Biochemist: Which surface of the target does the binder cover? The target is the carrier domain of the reducing polyketide synthase BOA6 from Botryotinia fuckeliana, and the binder is an 84-residue minibinder.

Target sequence: DEVLGVMQKCFAKQLELILQADSGSIDESAPLTQLGIDSLIAVEIRSWFLKEAGVSLPVLKILGGAAAKDLCELACEEY

Starting binder sequence: GISIKDVAKEAAEEAVEEYGLKNLDDIEDIAEDVAEKVFEEYKDDDDFEASFLSDDEESEDEIKETFKALVIAFAAEIIIKKNQ

The predicted pose of the binder on its target:
């Protein structure tokens, strides 16, 4: 299923914008908390998935040590 | 003005302090109840700046759900810091 691949690419671009990171610099396997997200950014990420994929991800999953790939996998299960 | 993030931070502090939240397991139910009470108090206040995202098209229901998520996220930060 190619939905996961598309979602991973789109979310990585969104993270680059949110974190002001260079293109291609996001480690999808690193916990988002290690990348420096805080409570405000976590809510932005939740809103992004809800708006773009129609999936409501709990903010505690985002803050709980999930990596970008983990969130995309979880969102695809609910898609 | 009174920003949505400042109000959410206050609500999170109330949820943690008044309900004795010690870990993340209890947080969603209690923080949502506190968030609901606080949001209803501020939603009609002319000084309340409810816009969190740059998108001004958010409905009251969408703003309320965003507020609840903010309260949960700030409460989680407080609990994590206390456990260090």
């Amino acid at each position: 299923d190619e939905v996961l691949g598309v979602m991973q690419k789109c979310f990585a671009k969104q993270l680059e914008l949110i974190l002001q990171a260079d293109s291609g610099s996001i480690d999808e396997s690193a916990p988002l908390t290690q990348l420096g997200i805080d409570s405000l950014i976590a809510v932005e990420i939740r809103s992004w998935f809800l708006k773009e994929a129609g999936v409501s991800l709990p903010v505690l999953k985002i803050l709980g040590g999930a990596a970008a790939k983990d969130l995309c996998e979880l969102a695809c299960e609910e898609y | 003005g009174i920003s949505i993030k400042d109000v959410a931070k206050e609500a999170a502090e109330e949820a943690v302090e008044e309900y004795g939240l010690k870990n993340l397991d209890d947080i969603e139910d209690i923080a949502e109840d506190v968030a609901e009470k606080v949001f209803e108090e501020y939603k009609d206040d002319d000084d309340f700046e409810a816009s969190f995202l740059s998108d001004d098209e958010e409905s009251e229901d969408e703003i309320k759900e965003t507020f609840k998520a903010l309260v949960i996220a700030f409460a989680a930060e407080i609990i994590i810091k206390k456990n260090q």

Structural biologist: It covers two helical stretches of the target, one bearing Ser39, Leu40, Val43, Glu44, Arg46 and Ser47, the other Val59, Leu60 and Leu63. The binder faces them mainly with its third helix. Every structure and outcome here is computed, and none is measured. Each variant carries replacements in the binder and is compared with the reference, the best design so far.

Biochemist: Take K64L and A69N, both in helix 3. Lys64 has no steady target contact, while Ala69 rests against the target's Val43 and Arg46.

Structural biologist: The variant ranks about level, so the starting design remains the reference. Leu64 stays clear of the target. Asn69 hydrogen-bonds to Arg46, and the binder's Glu65 gains a salt bridge to that arginine, but the Val43 contact goes, perhaps offsetting the gain.

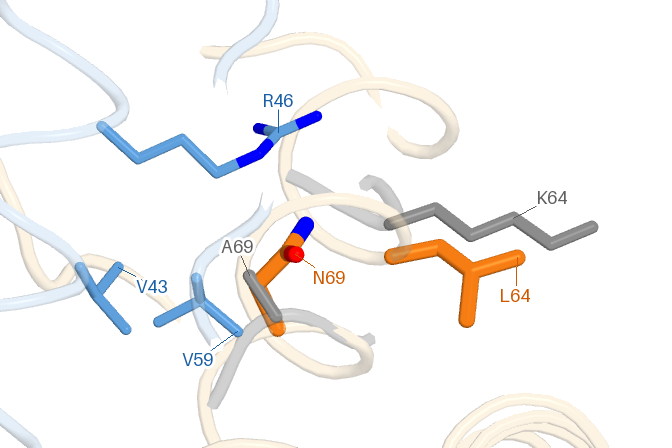
A69N and K64L with the target's Val43, Arg46 and Val59, showing old side chains in gray, new ones in orange and target residues in blue. Each close-up shows one of several predicted models, with close polar atoms joined by dashes; the text counts only contacts that most of the models share.

Biochemist: What about K5P, L70M and A73G? Lys5 in helix 1 lies against Leu40. In helix 3, Leu70 touches Val43, and Ala73 meets Ser39 and Val59, with a backbone hydrogen bond to the serine.

Structural biologist: Together they are predicted to diminish binding. Pro5 and Met70 keep the same partners, but Gly73 only grazes the target, and the binder's Phe52 and Ile72 lose contacts. Proline and glycine both tend to destabilize helices, so either could contribute.

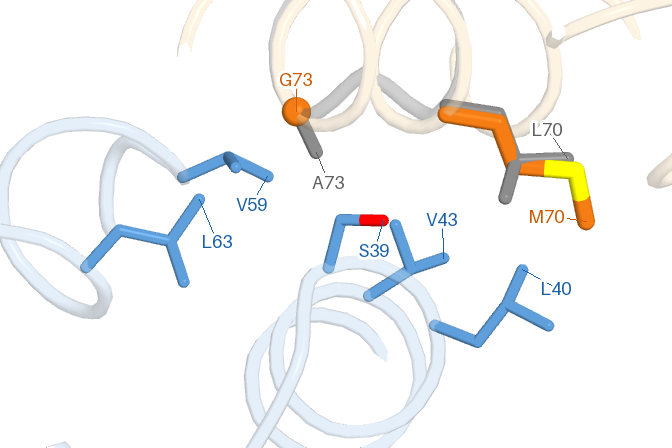
A73G and L70M beside the target's Ser39, Leu40, Val43 and Val59.

Biochemist: A69L enlarges the alanine by Val43 and Arg46, and F74N replaces a helix 3 ring lying on Ser39 and Leu40.

Structural biologist: This variant ranks far worse. Leu69 keeps only Arg46, and Asn74 hydrogen-bonds to Ser39 but leaves Leu40. Those bonds probably cannot repay the lost nonpolar contact, though both replacements may be responsible.

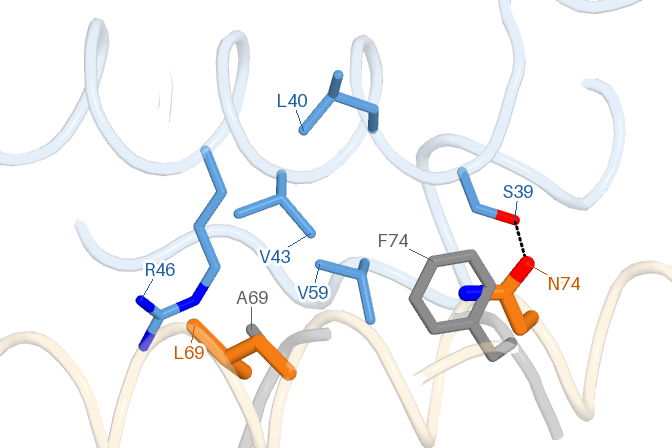
A69L and F74N with the target's Ser39, Leu40, Val43 and Arg46.

Biochemist: How do E65D and E77M fare, again in helix 3? Glu65 hardly reaches Arg46, and Glu77 hydrogen-bonds to Ser39.

Structural biologist: They are predicted to boost binding, and this variant becomes the reference. Asp65 forms a salt bridge with Arg46, while Met77 settles against Ser39 and Leu63. The shorter acid may position its charge better, and methionine offers Leu63 a flexible, nonpolar partner. Their shares cannot be separated.

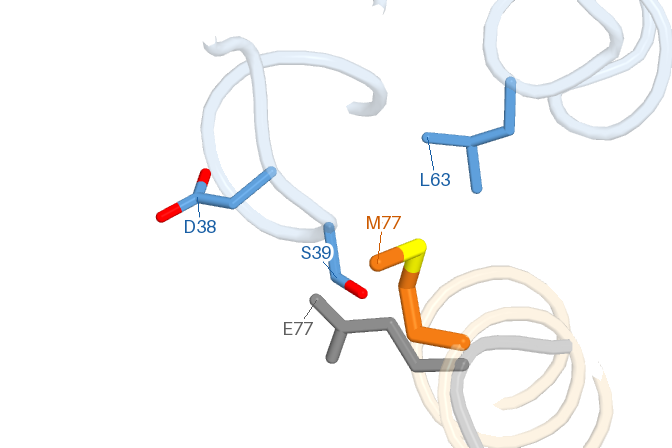
E77M near the target's Asp38, Ser39 and Leu63.

Biochemist: Now K5H and A76S. Lys5 leans on Leu40, and Ala76 in helix 3 just brushes Leu60 and Leu63.

Structural biologist: The result is expected to be a much weaker binder. Both new residues keep similar contacts, yet the binder's Phe52 loses Leu40, Leu53 loses Glu44 and Ala69 loses Val43. The binder may shift, but the local contacts don't explain why.

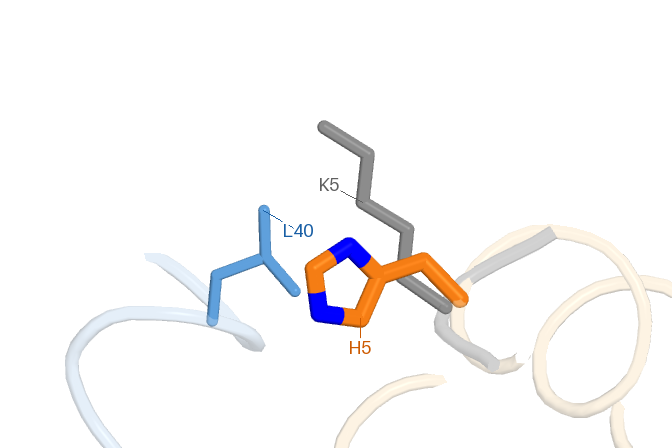
K5H beside the target's Leu40.

Biochemist: Consider L53I and S54M, in the loop before helix 3, with K64L. Of the old residues, only Leu53 steadily touches the target, at Glu44.

Structural biologist: That combination ranks worse. None of the new residues holds a contact, and the binder's Ala69 and Phe74 come off Val43 and Leu40, respectively. An altered loop might change how helix 3 sits.

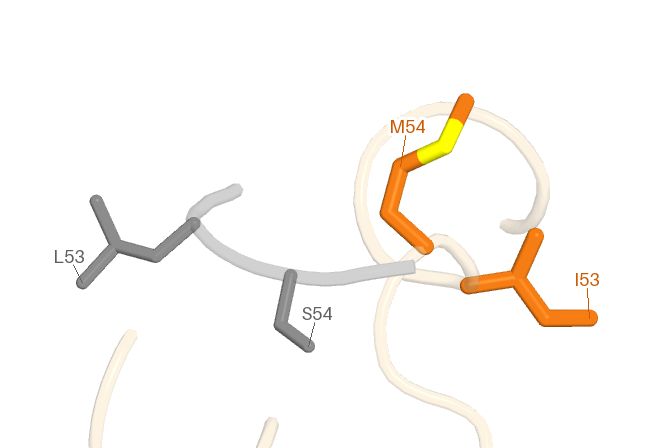
L53I and S54M, with the old binder laid onto the new pose and no target residue close enough to draw.

Biochemist: What if A69N returns with K9E and I27V? Lys9 in helix 1 has no target partner, Ile27 in helix 2 touches Leu60, and Ala69 meets Val43 and Arg46.

Structural biologist: This design is predicted to bind more tightly and takes over as the reference. Asn69 hydrogen-bonds to Arg46 and also reaches Val59. Glu9 and Val27 make no steady contact, and the binder's Glu28 eases off Leu60. Asparagine may complement Asp65 around the arginine, but A69N was part of a level result earlier, so it cannot take sole credit.

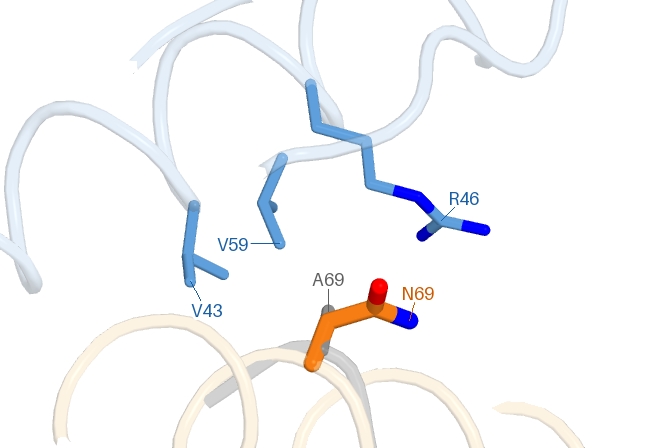
A69N with the target's Val43, Arg46 and Val59.

Biochemist: Suppose we make K5L, F52Y and F74W. Lys5 touches Leu40, the loop's Phe52 covers Leu40 and Val43, and Phe74 covers Ser39 and Leu40.

Structural biologist: The variant is predicted to bind more weakly. Leu5 scarcely meets Leu40, Tyr52 gives up Val43, and Trp74 gives up Leu40. The bulkier rings seem to fit this patch less closely than phenylalanine does.

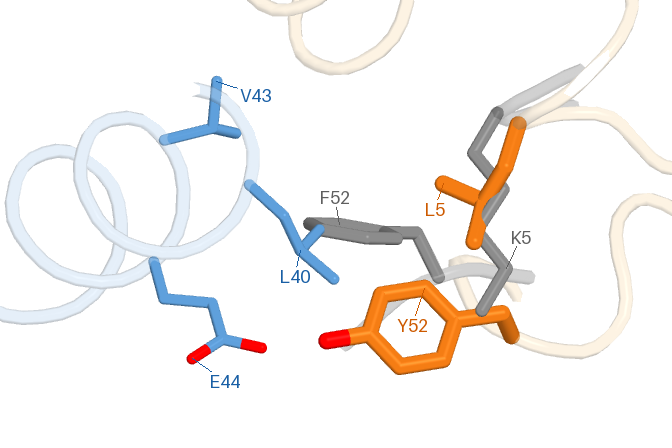
F52Y and K5L near the target's Leu40, Val43 and Glu44.

Biochemist: And E28Q, F52M, I72A and F74I? Glu28 in helix 2 skims Leu60, Ile72 in helix 3 rests on Val59 and Leu60, and the phenylalanines flank Leu40.

Structural biologist: These are predicted to diminish binding sharply. Met52 has no steady contact, and Gln28, Ala72 and Ile74 make only glancing ones. Even Asn69 loses its hydrogen bond to Arg46. Trimming several nonpolar side chains at once probably loosens the whole interface.

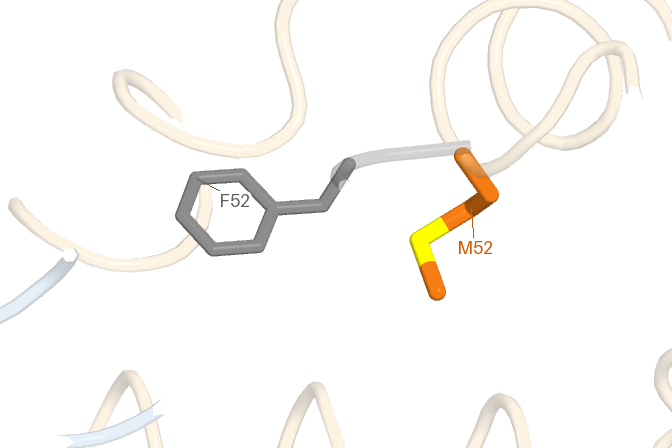
F52M, with the old binder laid onto the new pose and no target residue near enough to show.

Biochemist: Then there are E28Y, I72L and A73G. Glu28 is at the fringe of Leu60, Ile72 covers Val59 and Leu60, and Ala73 sits against Ser39 and Val59.

Structural biologist: That variant ranks much worse. Tyr28 does contact Leu60, but Leu72 only brushes it, and Gly73 retains just the backbone hydrogen bond to Ser39. Neither 72 nor 73 now covers Val59, a plausible cause. Leucine matches isoleucine in size but not in shape.

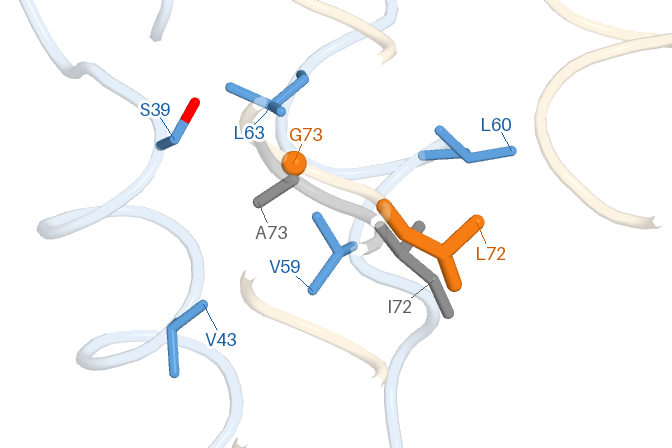
A73G and I72L with the target's Ser39, Val59, Leu60 and Leu63.

Biochemist: What happens with K5R, L24F, T66E and I72W? Lys5 meets Leu40, and Ile72 meets Val59 and Leu60. Leu24, in a loop, grazes Leu60, and Thr66 in helix 3 grazes Val43.

Structural biologist: We expect a far weaker binder. No reliable bound arrangement emerges, so new contacts cannot be assigned. Tryptophan may be too large at 72, but that is a guess among four replacements.

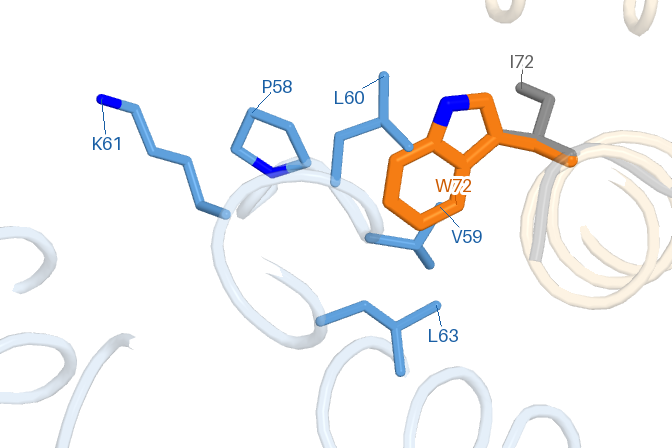
I72W, with the variant laid onto the earlier design's pose, near the target's Val59, Leu60 and Leu63.

Biochemist: Take E28Q, L53I, I72R and F74N. Glu28 skims Leu60, Leu53 touches Glu44, Ile72 lies on Val59 and Leu60, and Phe74 on Ser39 and Leu40.

Structural biologist: The design is predicted to bind far more weakly. Asn74 hydrogen-bonds to Ser39, but the other new residues make only faint contact, and Asn69's bond to Arg46 disappears. Charged or polar groups at 72 and 74 are probably poor partners for the target's valine and leucines.

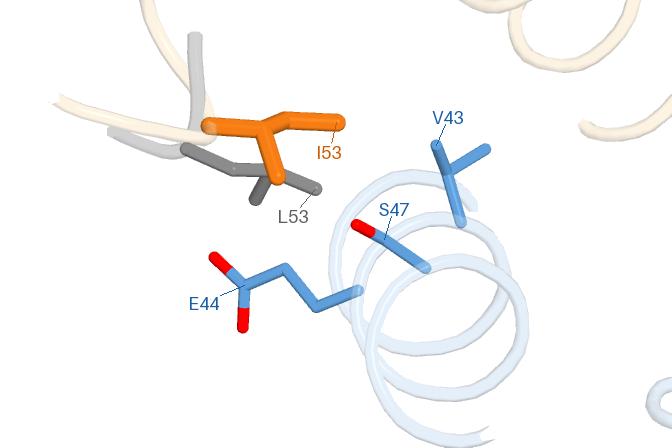
L53I near the target's Val43, Glu44 and Ser47.

Biochemist: How about F52E and A73V? Phe52 lies over Leu40 and Val43, and Ala73 lies against Val59 and Ser39, close enough to the serine for a backbone hydrogen bond.

Structural biologist: The pair ranks far worse, and the binder's placement is too uncertain to read contacts. Glutamate would bring charge to a nonpolar patch beside the target's Glu44, and valine could crowd Ser39. Either might account for it.

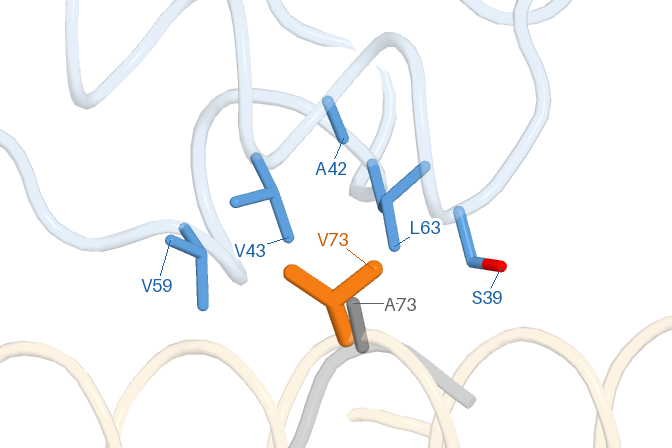
A73V among the target's Ser39, Ala42, Val43 and Val59.

Biochemist: Now D65T, L70M and F74I. Asp65 pairs with Arg46, Leu70 touches Val43, and Phe74 spans Ser39 and Leu40.

Structural biologist: They are predicted to diminish binding. Thr65 cannot form the salt bridge, and Ile74 keeps only Leu40. Met70 reaches both Leu40 and Val43, and the binder's Asp56 pairs with the target's Lys51, but these gains apparently fall short of replacing the charge and the ring.

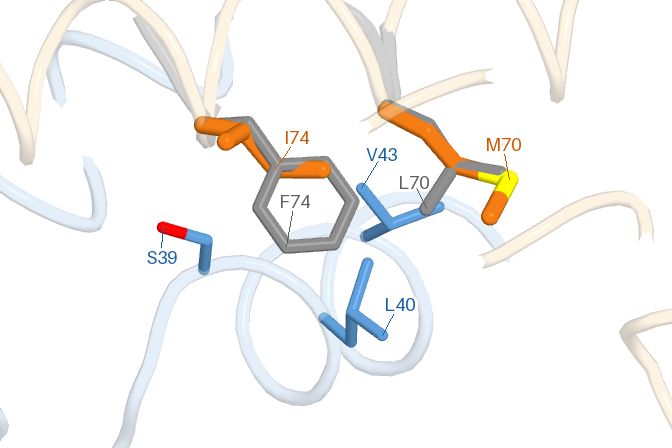
L70M and F74I with the target's Ser39, Leu40 and Val43.

Biochemist: What of L53A, D65E and L70A? The old residues contact Glu44, Arg46 and Val43, respectively.

Structural biologist: Predicted binding is essentially unchanged, and the reference stays. Glu65 preserves the salt bridge, Ala53 loses Glu44, and Ala70 hardly reaches Val43. Both leucines appear dispensable here, and either acid seems workable at 65. The binder's Phe52 also slips off Leu40 and Val43, so losing those contacts is not always costly.

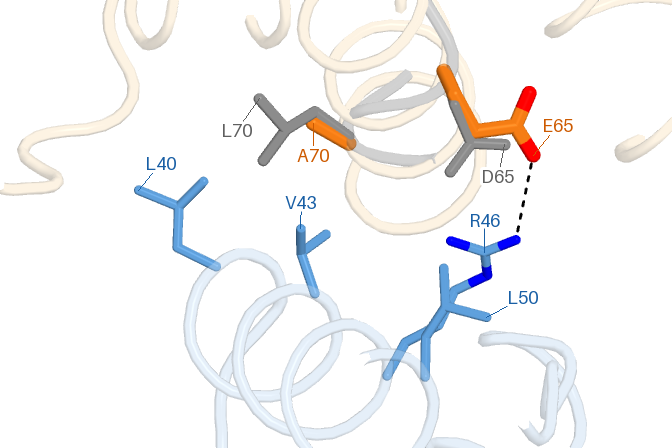
D65E and L70A near the target's Leu40, Val43 and Arg46.

Biochemist: Consider S3P and A50T in loops, E41K in helix 2, and K64L in helix 3. None of the old residues steadily touches the target.

Structural biologist: This is expected to be a stronger binder, and all four replacements pass into the reference. The new residues also stay clear of the target, so contacts don't explain the gain. An effect on the binder's own fold is possible.

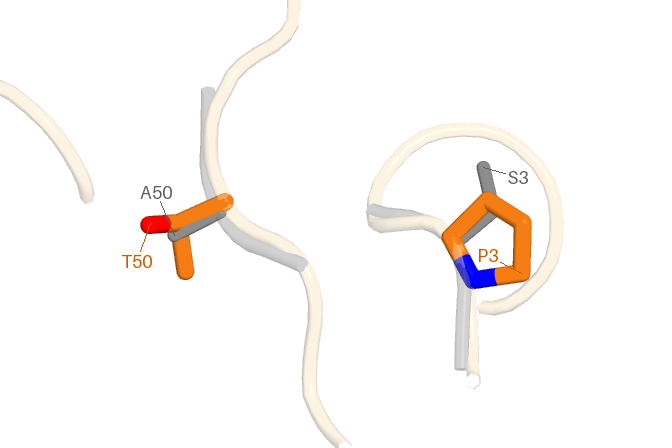
S3P and A50T, with no target residue close enough to draw.

Biochemist: And A35G with I72V? Ala35 in helix 2 has no target partner, while Ile72 rests on Val59 and Leu60.

Structural biologist: The variant ranks worse. Val72 keeps both partners and Gly35 has none, but the binder's Phe74 leaves Leu40 as Leu70 meets it. Glycine might loosen helix 2, though this pair alone cannot separate the two replacements.

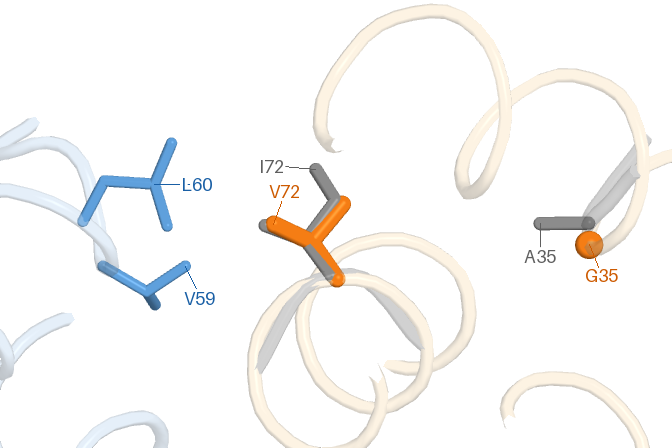
I72V and A35G, with the target's Val59 and Leu60.

Biochemist: What if I72V, at that same contact with Val59 and Leu60, comes with G1S? Gly1 makes no steady target contact.

Structural biologist: That ranks about the same, leaving the reference in place. Ser1 stays off the target, and Val72 again holds both partners. Valine shares isoleucine's branching next to the backbone and seems tolerated, which points toward A35G in the previous variant.

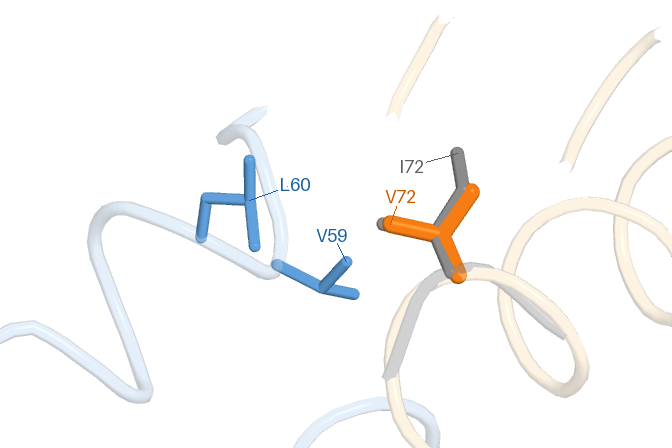
I72V against the target's Val59 and Leu60.

Biochemist: Take I72V with A31G, F52A and L53N. Ala31 in helix 2 is off the interface, Phe52 covers Leu40 and Val43, and Leu53 touches Glu44.

Structural biologist: This design is predicted to bind much more weakly. Val72 still meets Val59 and Leu60, but Gly31, Ala52 and Asn53 have no steady contacts. Since valine at 72 and a small residue at 53 were tolerated before, the likelier causes are the missing ring and another glycine within a helix.

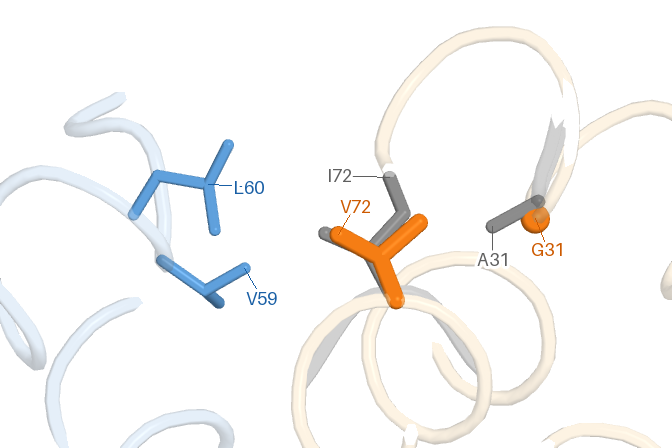
I72V and A31G, with the target's Val59 and Leu60.

Biochemist: Which design is best overall?

Structural biologist: The one carrying S3P, K9E, I27V, E41K, A50T, K64L, E65D, A69N and E77M. It ranks far better than the start, and its interface is predicted with confidence.

Final binder sequence: GIPIKDVAEEAAEEAVEEYGLKNLDDVEDIAEDVAEKVFEKYKDDDDFETSFLSDDEESEDEILDTFKNLVIAFAAMIIIKKNQ

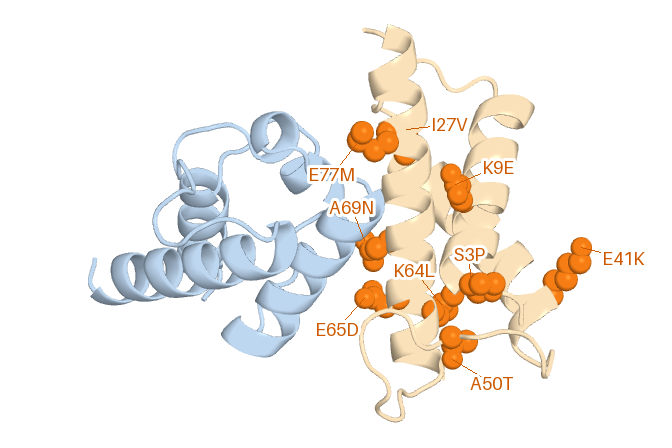
The whole final complex, with the target in pale blue, the binder in pale orange and side chains that differ from the start as orange spheres.

Biochemist: So what does this target want from a binder?

Structural biologist: The predictions favor a helix presenting mostly nonpolar side chains, with a polar edge for the target's Arg46. That edge consists of an acid at binder position 65 and asparagine at 69. They favor isoleucine or valine at 72 for Val59 and Leu60, alanine at 73 close against Ser39, phenylalanine at 74 for Ser39 and Leu40, and methionine at 77 reaching Leu63. Outside that helix, Phe52 and Lys5 flank Leu40, and every variant replacing either ranks worse, while the leucines at 53 and 70 look more forgiving.

The predictions argue against glycine within the helices, polar or charged groups at 52, 72 and 74, and extra bulk at 72 and 73. Because the replacements always come in groups, these preferences remain inferences.